Side-chain substitutions in a minibinder against the CO dehydrogenase/acetyl-CoA synthase epsilon subunit

The target is CO dehydrogenase/acetyl-CoA synthase complex subunit epsilon, from unclassified Candidatus Bathyarchaeota.

Target sequence: MGLRHPGCPRLAVEPWQRAEVPGTVKATPIKRPEVVAALLKKAKRPIMIIGHEAMEMEFGEGTTFLDLLVELAKKAGLPVVATAHVGKTLMEKGLEPAAIMSALDIGQRLVDPSWEGLDSKGQYDLVLVAGLPYYMEWVLLASLKDFAPHLKVISLDPYYQPHATYSFPNTRPEEHMKNLKAVIASLGGR

Starting binder, 64 residues: DDDDDDDDEERRERRYEIFMKLAREAPKYFRREIKKARGKEDFEKIRNLFFYIMNKFIYIHENL

This is the structural model for those sequences.
């Protein structure tokens, strides 16, 4: 048994020794949004990845999914990796991305234990993902699960992603807006 | 008639189905390869190959 990164939920087993471990521990459904805030408060180096579909999900009342993600990232002080052209829109909303790169580019960095992070201060321990196409997010999450089992990964999308650590169940837009507002409000109690 | 719109939607749906099938199957294949790994070097080769193949597939998808 060797040392494990913080937050690993299993006994210390190196990834290449996982032949006897089932490969399909599925994400815990997030029933209470404040769990996301609690995970953020415990994390030492959280990071958020935002894809272009966040610009396309409207909750009504002029609010998009991206609006709430920006508010969450600002309030939690999260570095944001923007994929595709979402970086320009983030800057227009007052959030400068820490990096712009594809989902698999950031995924490959996240699974490399020697990577020193976007700020040269070390590897991340909590990853929030939102707004990627469903199959792209699936591939990213599966890669993190299989190649970096020490990471905790939250999908913030309103669609269940089984390869995350935590994921919301399939949720209607208006209910998901309430979920995200509840996460943001829970951070205000810090 | 909405034949062009129907063709575009069918093409989009088939592309989604292809990528979703790849997204479900590729990790299963690579998980089996991880099981065969005989140490850190084998694991890193499998990891690097996974990302290489997946990046190639995304490139092809974006240029279809």
């Amino acid at each position: 048994m060797g040392l494990r990164h913080p937050g690993c939920p299993r006994l210390a087993v190196e990834p290449w020794q996982r032949a006897e471990v089932p490969g399909t521990v599925k994400a815990t459904p997030i029933k209470r949004p404040e769990v996301v805030a609690a995970l953020l408060k415990k994390a030492k180096r959280p990071i958020m990845i935002i894809g272009h579909e966040a610009m396309e999900m409207e909750f009504g009342e002029g609010t998009t999914f991206l609006d709430l993600l920006v508010e969450l990232a600002k309030k939690a002080g999260l570095p944001v990796v923007a994929t595709a052209h979402v970086g320009k829109t983030l800057m227009e909303k007052g959030l400068e991305p820490a990096a712009i790169m594809s989902a698999l580019d950031i995924g490959q960095r996240l699974v490399d234990p020697s990577w020193e992070g976007l700020d040269s201060k070390g590897q991340y321990d909590l990853v929030l993902v939102a707004g990627l196409p469903y199959y792209m997010e699936w591939v990213l999450l599966a890669s993190l699960k299989d190649f970096a089992p020490h990471l905790k990964v939250i999908s913030l999308d309103p669609y269940y992603q089984p390869h995350a650590t935590y994921s919301f169940p399939n949720t209607r837009p208006e209910e998901h807006m309430k979920n995200l507002k509840a996460v943001i409000a829970s951070l205000g109690g810090r | 008639d909405d034949d062009d719109d129907d063709d575009d939607e069918e093409r989009r749906e088939r592309r989604y189905e292809i990528f979703m099938k790849l997204a479900r199957e590729a990790p299963k294949y690579f998980r089996r390869e991880i099981k065969k790994a005989r140490g850190k070097e084998d694991f890193e080769k499998i990891r690097n190959l996974f990302f290489y193949i997946m990046n190639k597939f995304i490139y092809i998808h974006e240029n279809l």

All structures and binding effects here were predicted by evaluating modelled interfaces, and none was measured.

The first trial, R47K/F50L, came out far behind the starting design in the prediction. Both positions lie in the binder's second helix. Arg47 had hydrogen-bonded to the backbone of target Val111 and rested against Val111 and Phe147, while Phe50 had covered target Val139, Ser143 and Phe147. The variant could not be placed reliably. Losing either the guanidinium group or the aromatic ring might have been responsible, and the starting design stayed as the template.

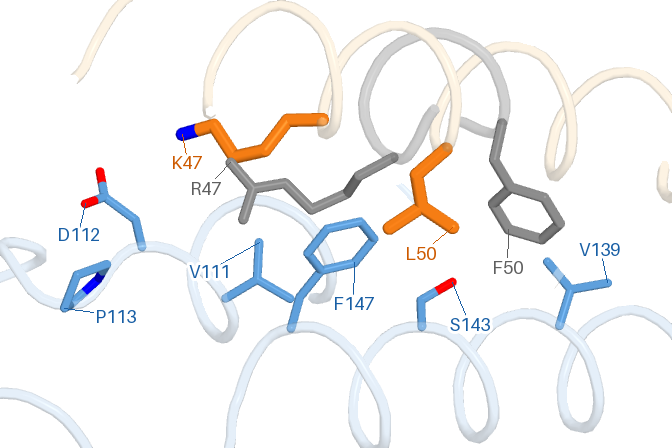
R47K/F50L near target Val111, Val139, Ser143 and Phe147, with old side chains in gray, new ones in orange and target residues in blue. These views use one predicted model apiece and draw its polar contacts as dashes; the text counts only contacts that most of the models share.

With F50Y/N55R, predicted affinity was higher. Binder Tyr50 kept the phenylalanine's contacts and added a hydrogen bond to the backbone of target Val139. Further along the helix, Asn55 had only touched target Leu104, whereas Arg55 also bonded to its backbone, formed a salt bridge with Asp105 and hydrogen-bonded to Gln108. Binder Asn48 and Glu62 gained hydrogen bonds to target Gln108 and Tyr135, respectively. Either substitution could have helped, and both entered the template.

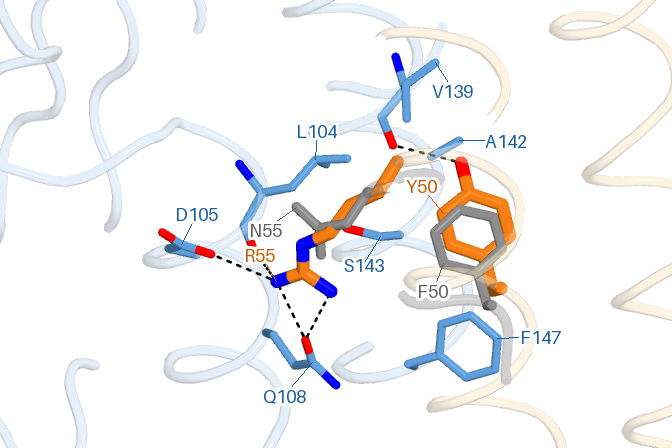
F50Y/N55R with target Leu104, Asp105, Gln108, Val139, Ser143 and Phe147.

Y50V gave a much lower predicted affinity. Valine still touched target Phe147 but lost Val139, Ser143 and the backbone hydrogen bond. The salt bridge from binder Arg31 to target Asp146 also disappeared. A short, branched side chain probably could not span the surface that the ring had covered.

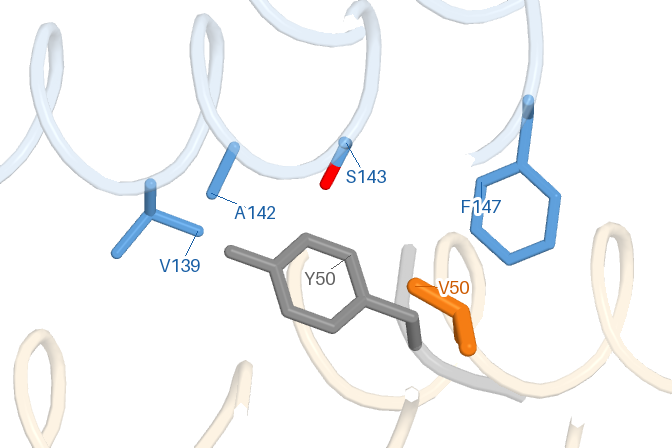
Y50V beside target Val139, Ala142, Ser143 and Phe147.

R55H came out behind the template in the prediction. Histidine stayed against target Leu104 but made none of arginine's polar contacts with that residue's backbone, Asp105 or Gln108. Being shorter and mostly uncharged at neutral pH, it was presumably a poor partner for the aspartate.

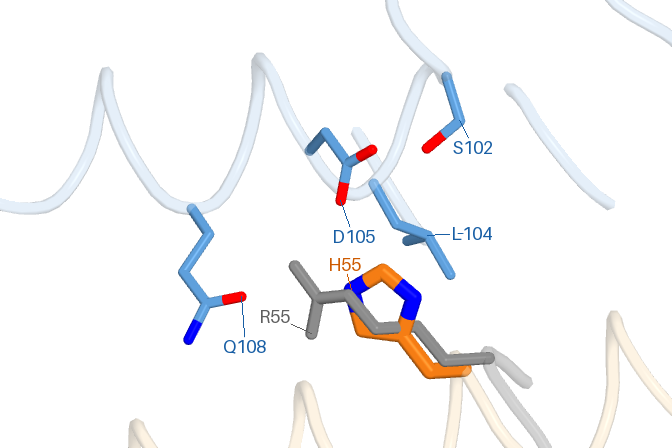
R55H among target Ser102, Leu104, Asp105 and Gln108.

In the binder's first helix, Y16F lowered the predicted affinity. Tyr16 had only grazed target Tyr135, while phenylalanine lay against both Tyr135 and target Trp16. Removing the hydroxyl thus increased contact, so the contacts did not explain the result. Tyr16 stayed.

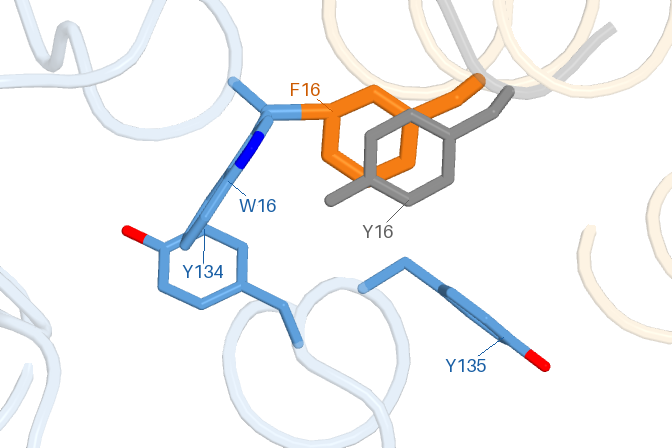
Y16F near target Trp16, Tyr134 and Tyr135.

The prediction put R55A behind the template. Alanine hardly reached target Leu104, and the salt bridge and hydrogen bonds of Arg55 were gone. The binder shifted, bringing its Met54 against target Ala103 and Leu104 while its His61 and Glu62 lost touch with target Tyr135. This suggested that the arginine helped hold that end of the helix in position.

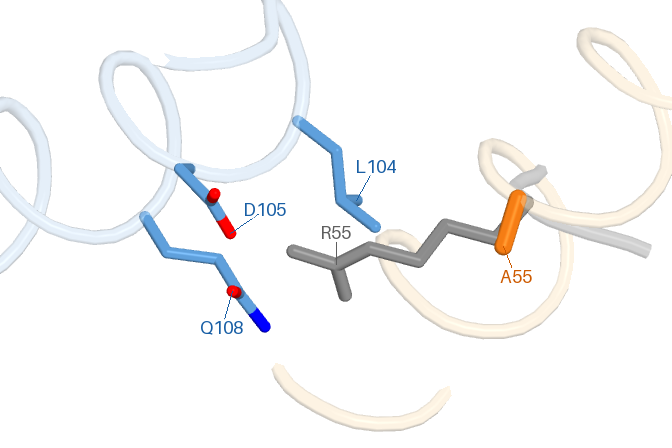
R55A with target Leu104, Asp105 and Gln108.

For F51V, predicted affinity was far lower. Binder Phe51 had sat among target Leu104, Gly107, Gln108, Val111 and Ser143, and with valine the model found no dependable arrangement for the complex. Glycine has no side chain, so Gly107 plausibly left a hollow that a flat ring could fill and valine could not.

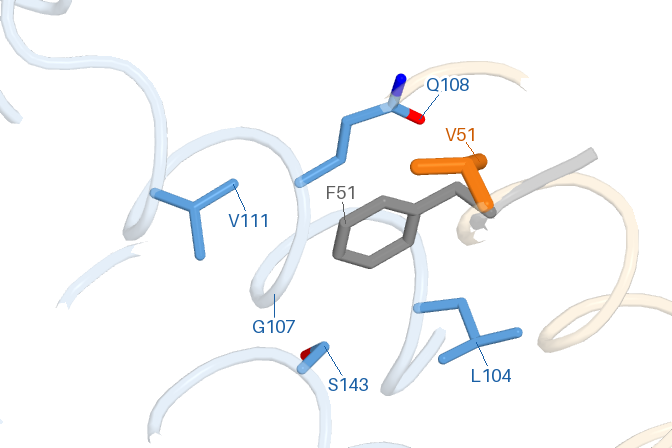
F51V laid onto the template's pose, with target Leu104, Gly107, Gln108, Val111 and Ser143.

K40Y landed far behind in the prediction. Lys40, in the binder's second helix, had no consistent partner in the template, and tyrosine gained a contact with target Pro113. That did not account for the drop. The lysine's charge or flexibility may have mattered in a way the contacts did not reveal.

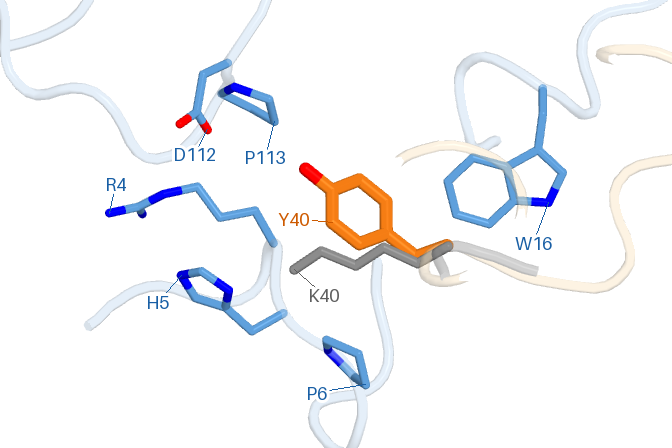
K40Y near target Arg4, Trp16, Asp112 and Pro113.

H61Y, near the binder's C-terminus, came out ahead in the prediction. Both histidine and tyrosine leaned on target Tyr135, but the larger, less polar ring may have made a better aromatic partner. Elsewhere, binder Arg31 gained contact with target Asp146, and binder Asn48 lost its hydrogen bond to target Gln108. Tyr61 joined Tyr50 and Arg55 in the template.

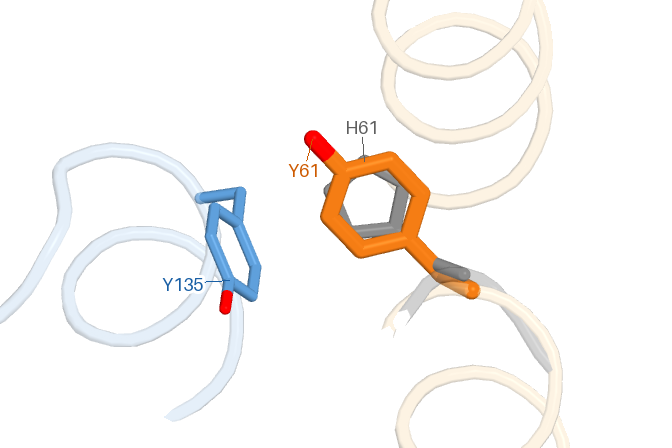
H61Y next to target Tyr135.

Predicted affinity was much lower for F51N/E62N. The pair replaced the binder ring beside target Gly107 and Val111 with a small polar amide, and removed the glutamate that had hydrogen-bonded to target Tyr135. No trustworthy binding geometry emerged. Given the valine result, losing Phe51 could have been enough, although the effect of E62N was not separated.

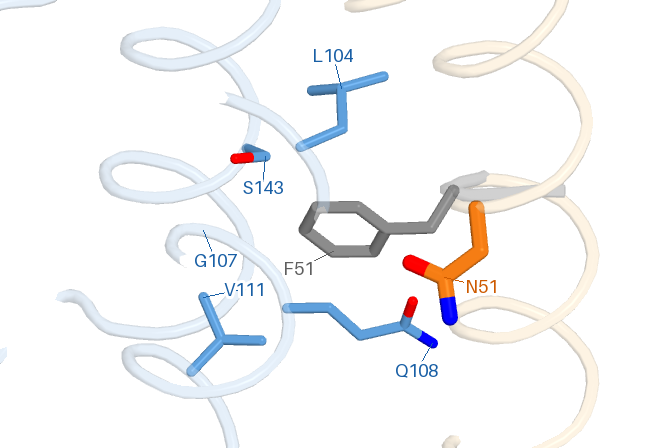
F51N laid onto the template's pose, with target Leu104, Gly107, Gln108, Val111 and Ser143.

Y16F, now on the template carrying Tyr61, came out behind in the prediction. This time Tyr16 had been in firm contact with target Tyr135, and phenylalanine only brushed it. Binder Tyr50 also lost its contact and hydrogen bond with target Val139. Both backgrounds favored the hydroxyl, but their opposite contact changes left the reason unclear.

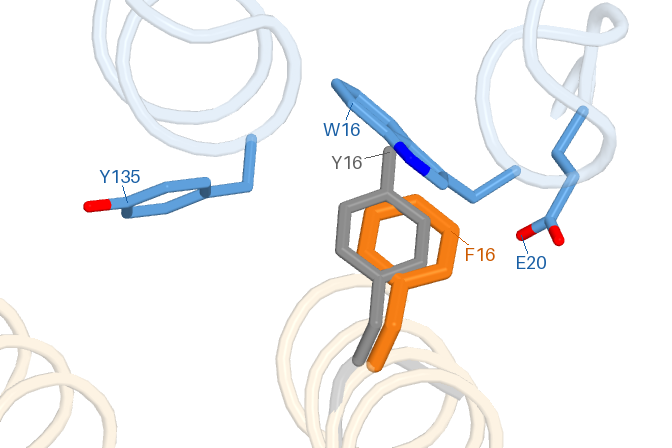
Y16F with target Trp16, Glu20 and Tyr135, the earlier binder laid onto the new pose.

F43Y/R47A sharply lowered the predicted affinity. Binder Phe43 and Arg47 had both rested on target Phe147, with the arginine also bonding to the Val111 backbone. The variant's position on the target was uncertain. Alanine could not supply that side-chain hydrogen bond, but the added hydroxyl at position 43 might also have interfered. As in the first trial, Arg47 was not changed alone.

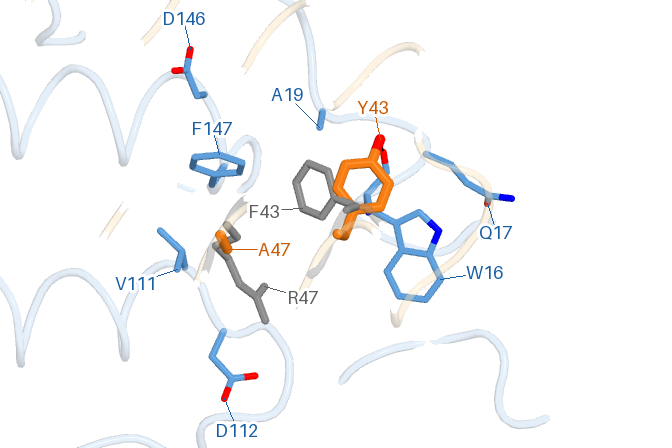
F43Y/R47A near target Trp16, Val111, Asp146 and Phe147.

On the same template, Y50V fell far behind in the prediction. Valine again kept only target Phe147, giving up Val139 and Ser143, and binder Ile46 lost its own contact with Phe147. The repeat strengthened the inference that position 50 needed a ring's reach.

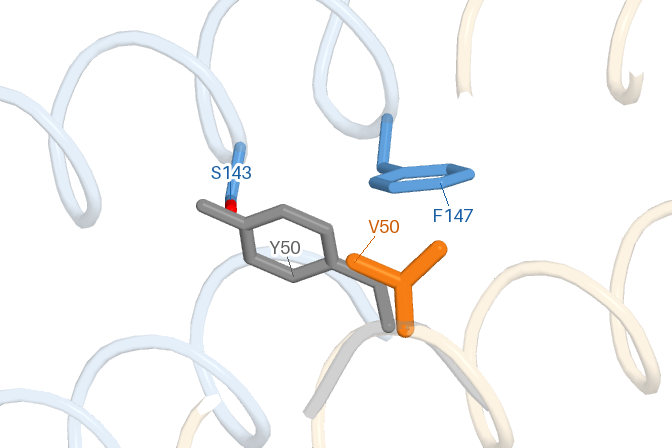
Y50V with target Ser143 and Phe147, the earlier binder laid onto the new pose.

With F51M, predicted affinity was far lower. Methionine is hydrophobic and nearly as large as phenylalanine, yet the model could not settle on a placement for the binder. Together with the valine and asparagine variants, this suggested that the site around target Leu104, Gly107 and Val111 needed a rigid, flat shape as well as a nonpolar surface.

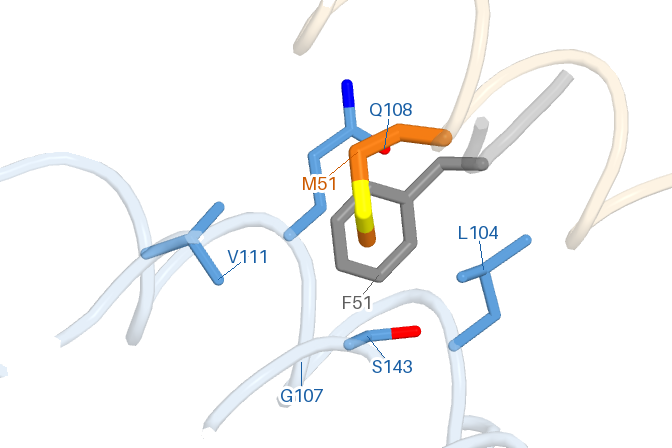
F51M among target Leu104, Gly107, Gln108, Val111 and Ser143.

R55K came out behind in the prediction. Lysine preserved the contact with target Leu104, the salt bridge to Asp105 and the hydrogen bond to Gln108, but missed the Leu104 backbone. Binder Tyr50 also switched its hydrogen bond from target Val139 to Ser143. Charge alone was apparently insufficient, perhaps because arginine's broad guanidinium group can serve more partners at once.

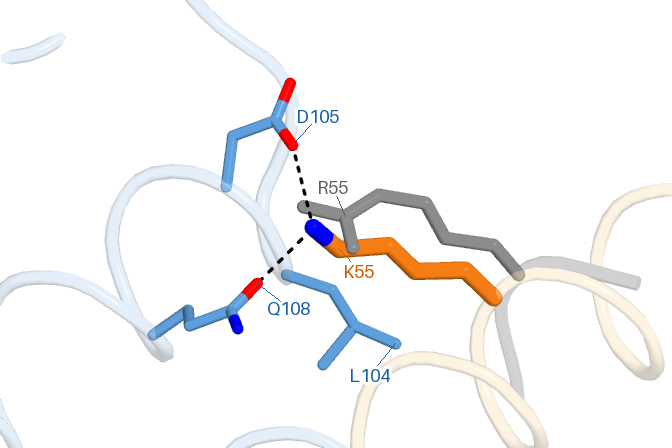
R55K with target Leu104, Asp105 and Gln108.

The prediction placed I34V/R55Q far behind the template. In the first helix, Val34 kept isoleucine's contact with target Phe147 but lost Asp146. Gln55 touched target Leu104 and hydrogen-bonded to Asp105, without the salt bridge or the bonds to Gln108 and the Leu104 backbone. Binder Tyr50 also came away from target Val139. Losing the arginine probably contributed, but the drop could not be divided between the substitutions.

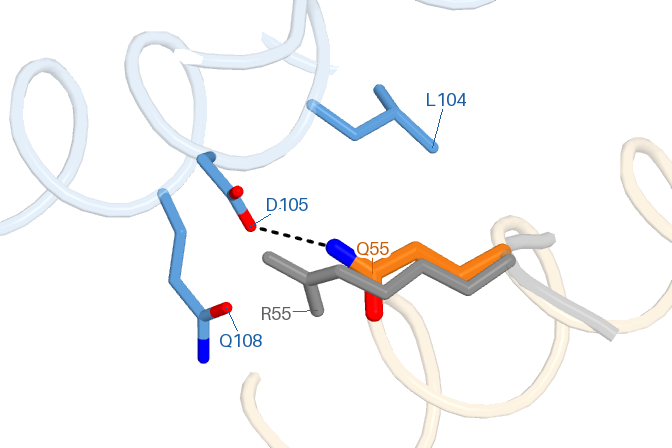
R55Q with target Leu104, Asp105 and Gln108.

For A23Q, predicted affinity was much higher. Ala23, in the binder's first helix, had only skimmed target Trp138 and Val139, whereas glutamine lay against target Glu20 and Trp138. The pose shifted as well. Binder Phe19 gained target Tyr134 and Trp138, and binder Leu22 also met Trp138, while binder Tyr16 and Met20 left Tyr135 and Met20 left Trp138. The longer side chain seemed to reseat the helix around the tryptophan, so the benefit may have extended beyond its own contacts. Gln23 was carried into the template.

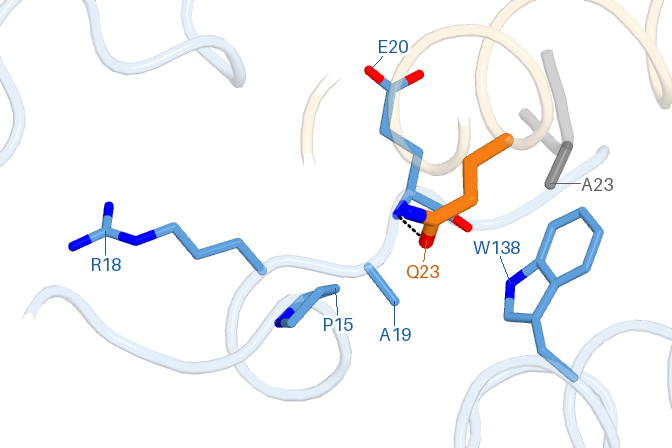
A23Q near target Arg18, Ala19, Glu20 and Trp138, the earlier binder laid onto the new pose.

M20A came out about level in the prediction. In the shifted pose, binder Met20 had made only glancing contact with target Arg18, and alanine had no regular partner. Binder Lys40 and Phe43 gained contact with target Trp16, while binder Arg24 lost target Glu20. Position 20 apparently contributed little by this stage, and the template kept its methionine.

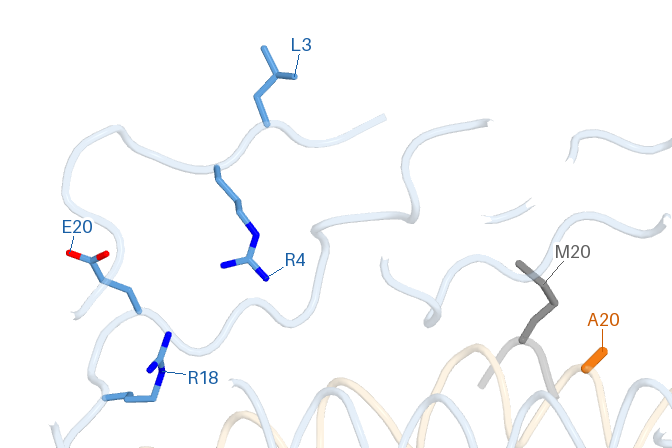
M20A near target Leu3, Arg4, Arg18 and Glu20.

The best design overall was A23Q/F50Y/N55R/H61Y, which came out far ahead of the start in the prediction and had a confidently modelled interface.

Its sequence: DDDDDDDDEERRERRYEIFMKLQREAPKYFRREIKKARGKEDFEKIRNLYFYIMRKFIYIYENL

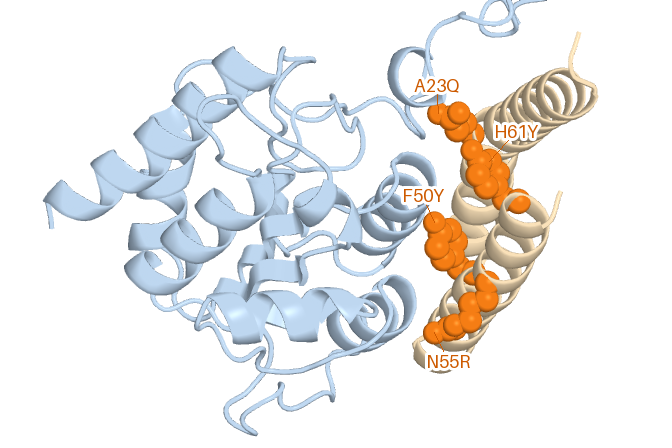
The whole final complex, with the target in pale blue, the binder in pale orange and the side chains that differ from the start as orange spheres.

For this target, the predictions favor a second helix with two central aromatic residues: Phe51 in the site around target Leu104, Gly107 and Val111, and Tyr50 across target Val139, Ser143 and Phe147. They favor arginine at binder position 55, facing target Asp105 and Gln108, and tyrosine at 61, beside target Tyr135. Binder Arg47 bonds to the target Val111 backbone and joins binder Ile34, Phe43 and Ile46 around target Phe147. It looks worth keeping, though it was only changed in pairs.

On the first helix, the predictions favor glutamine over alanine at position 23, with binder Phe19, Leu22 and Pro27 also gathered around target Trp138. In that pose, position 20 tolerates alanine.

The predictions argue most strongly against non-aromatic replacements at binder position 51, valine at 50 and tyrosine at 40. They also disfavor shorter side chains at 55, even lysine, and disfavored phenylalanine at 16 before Gln23 shifted the pose. Both K40Y and the first Y16F added contact yet lowered predicted affinity, so an extra contact alone is a weak reason to keep a substitution.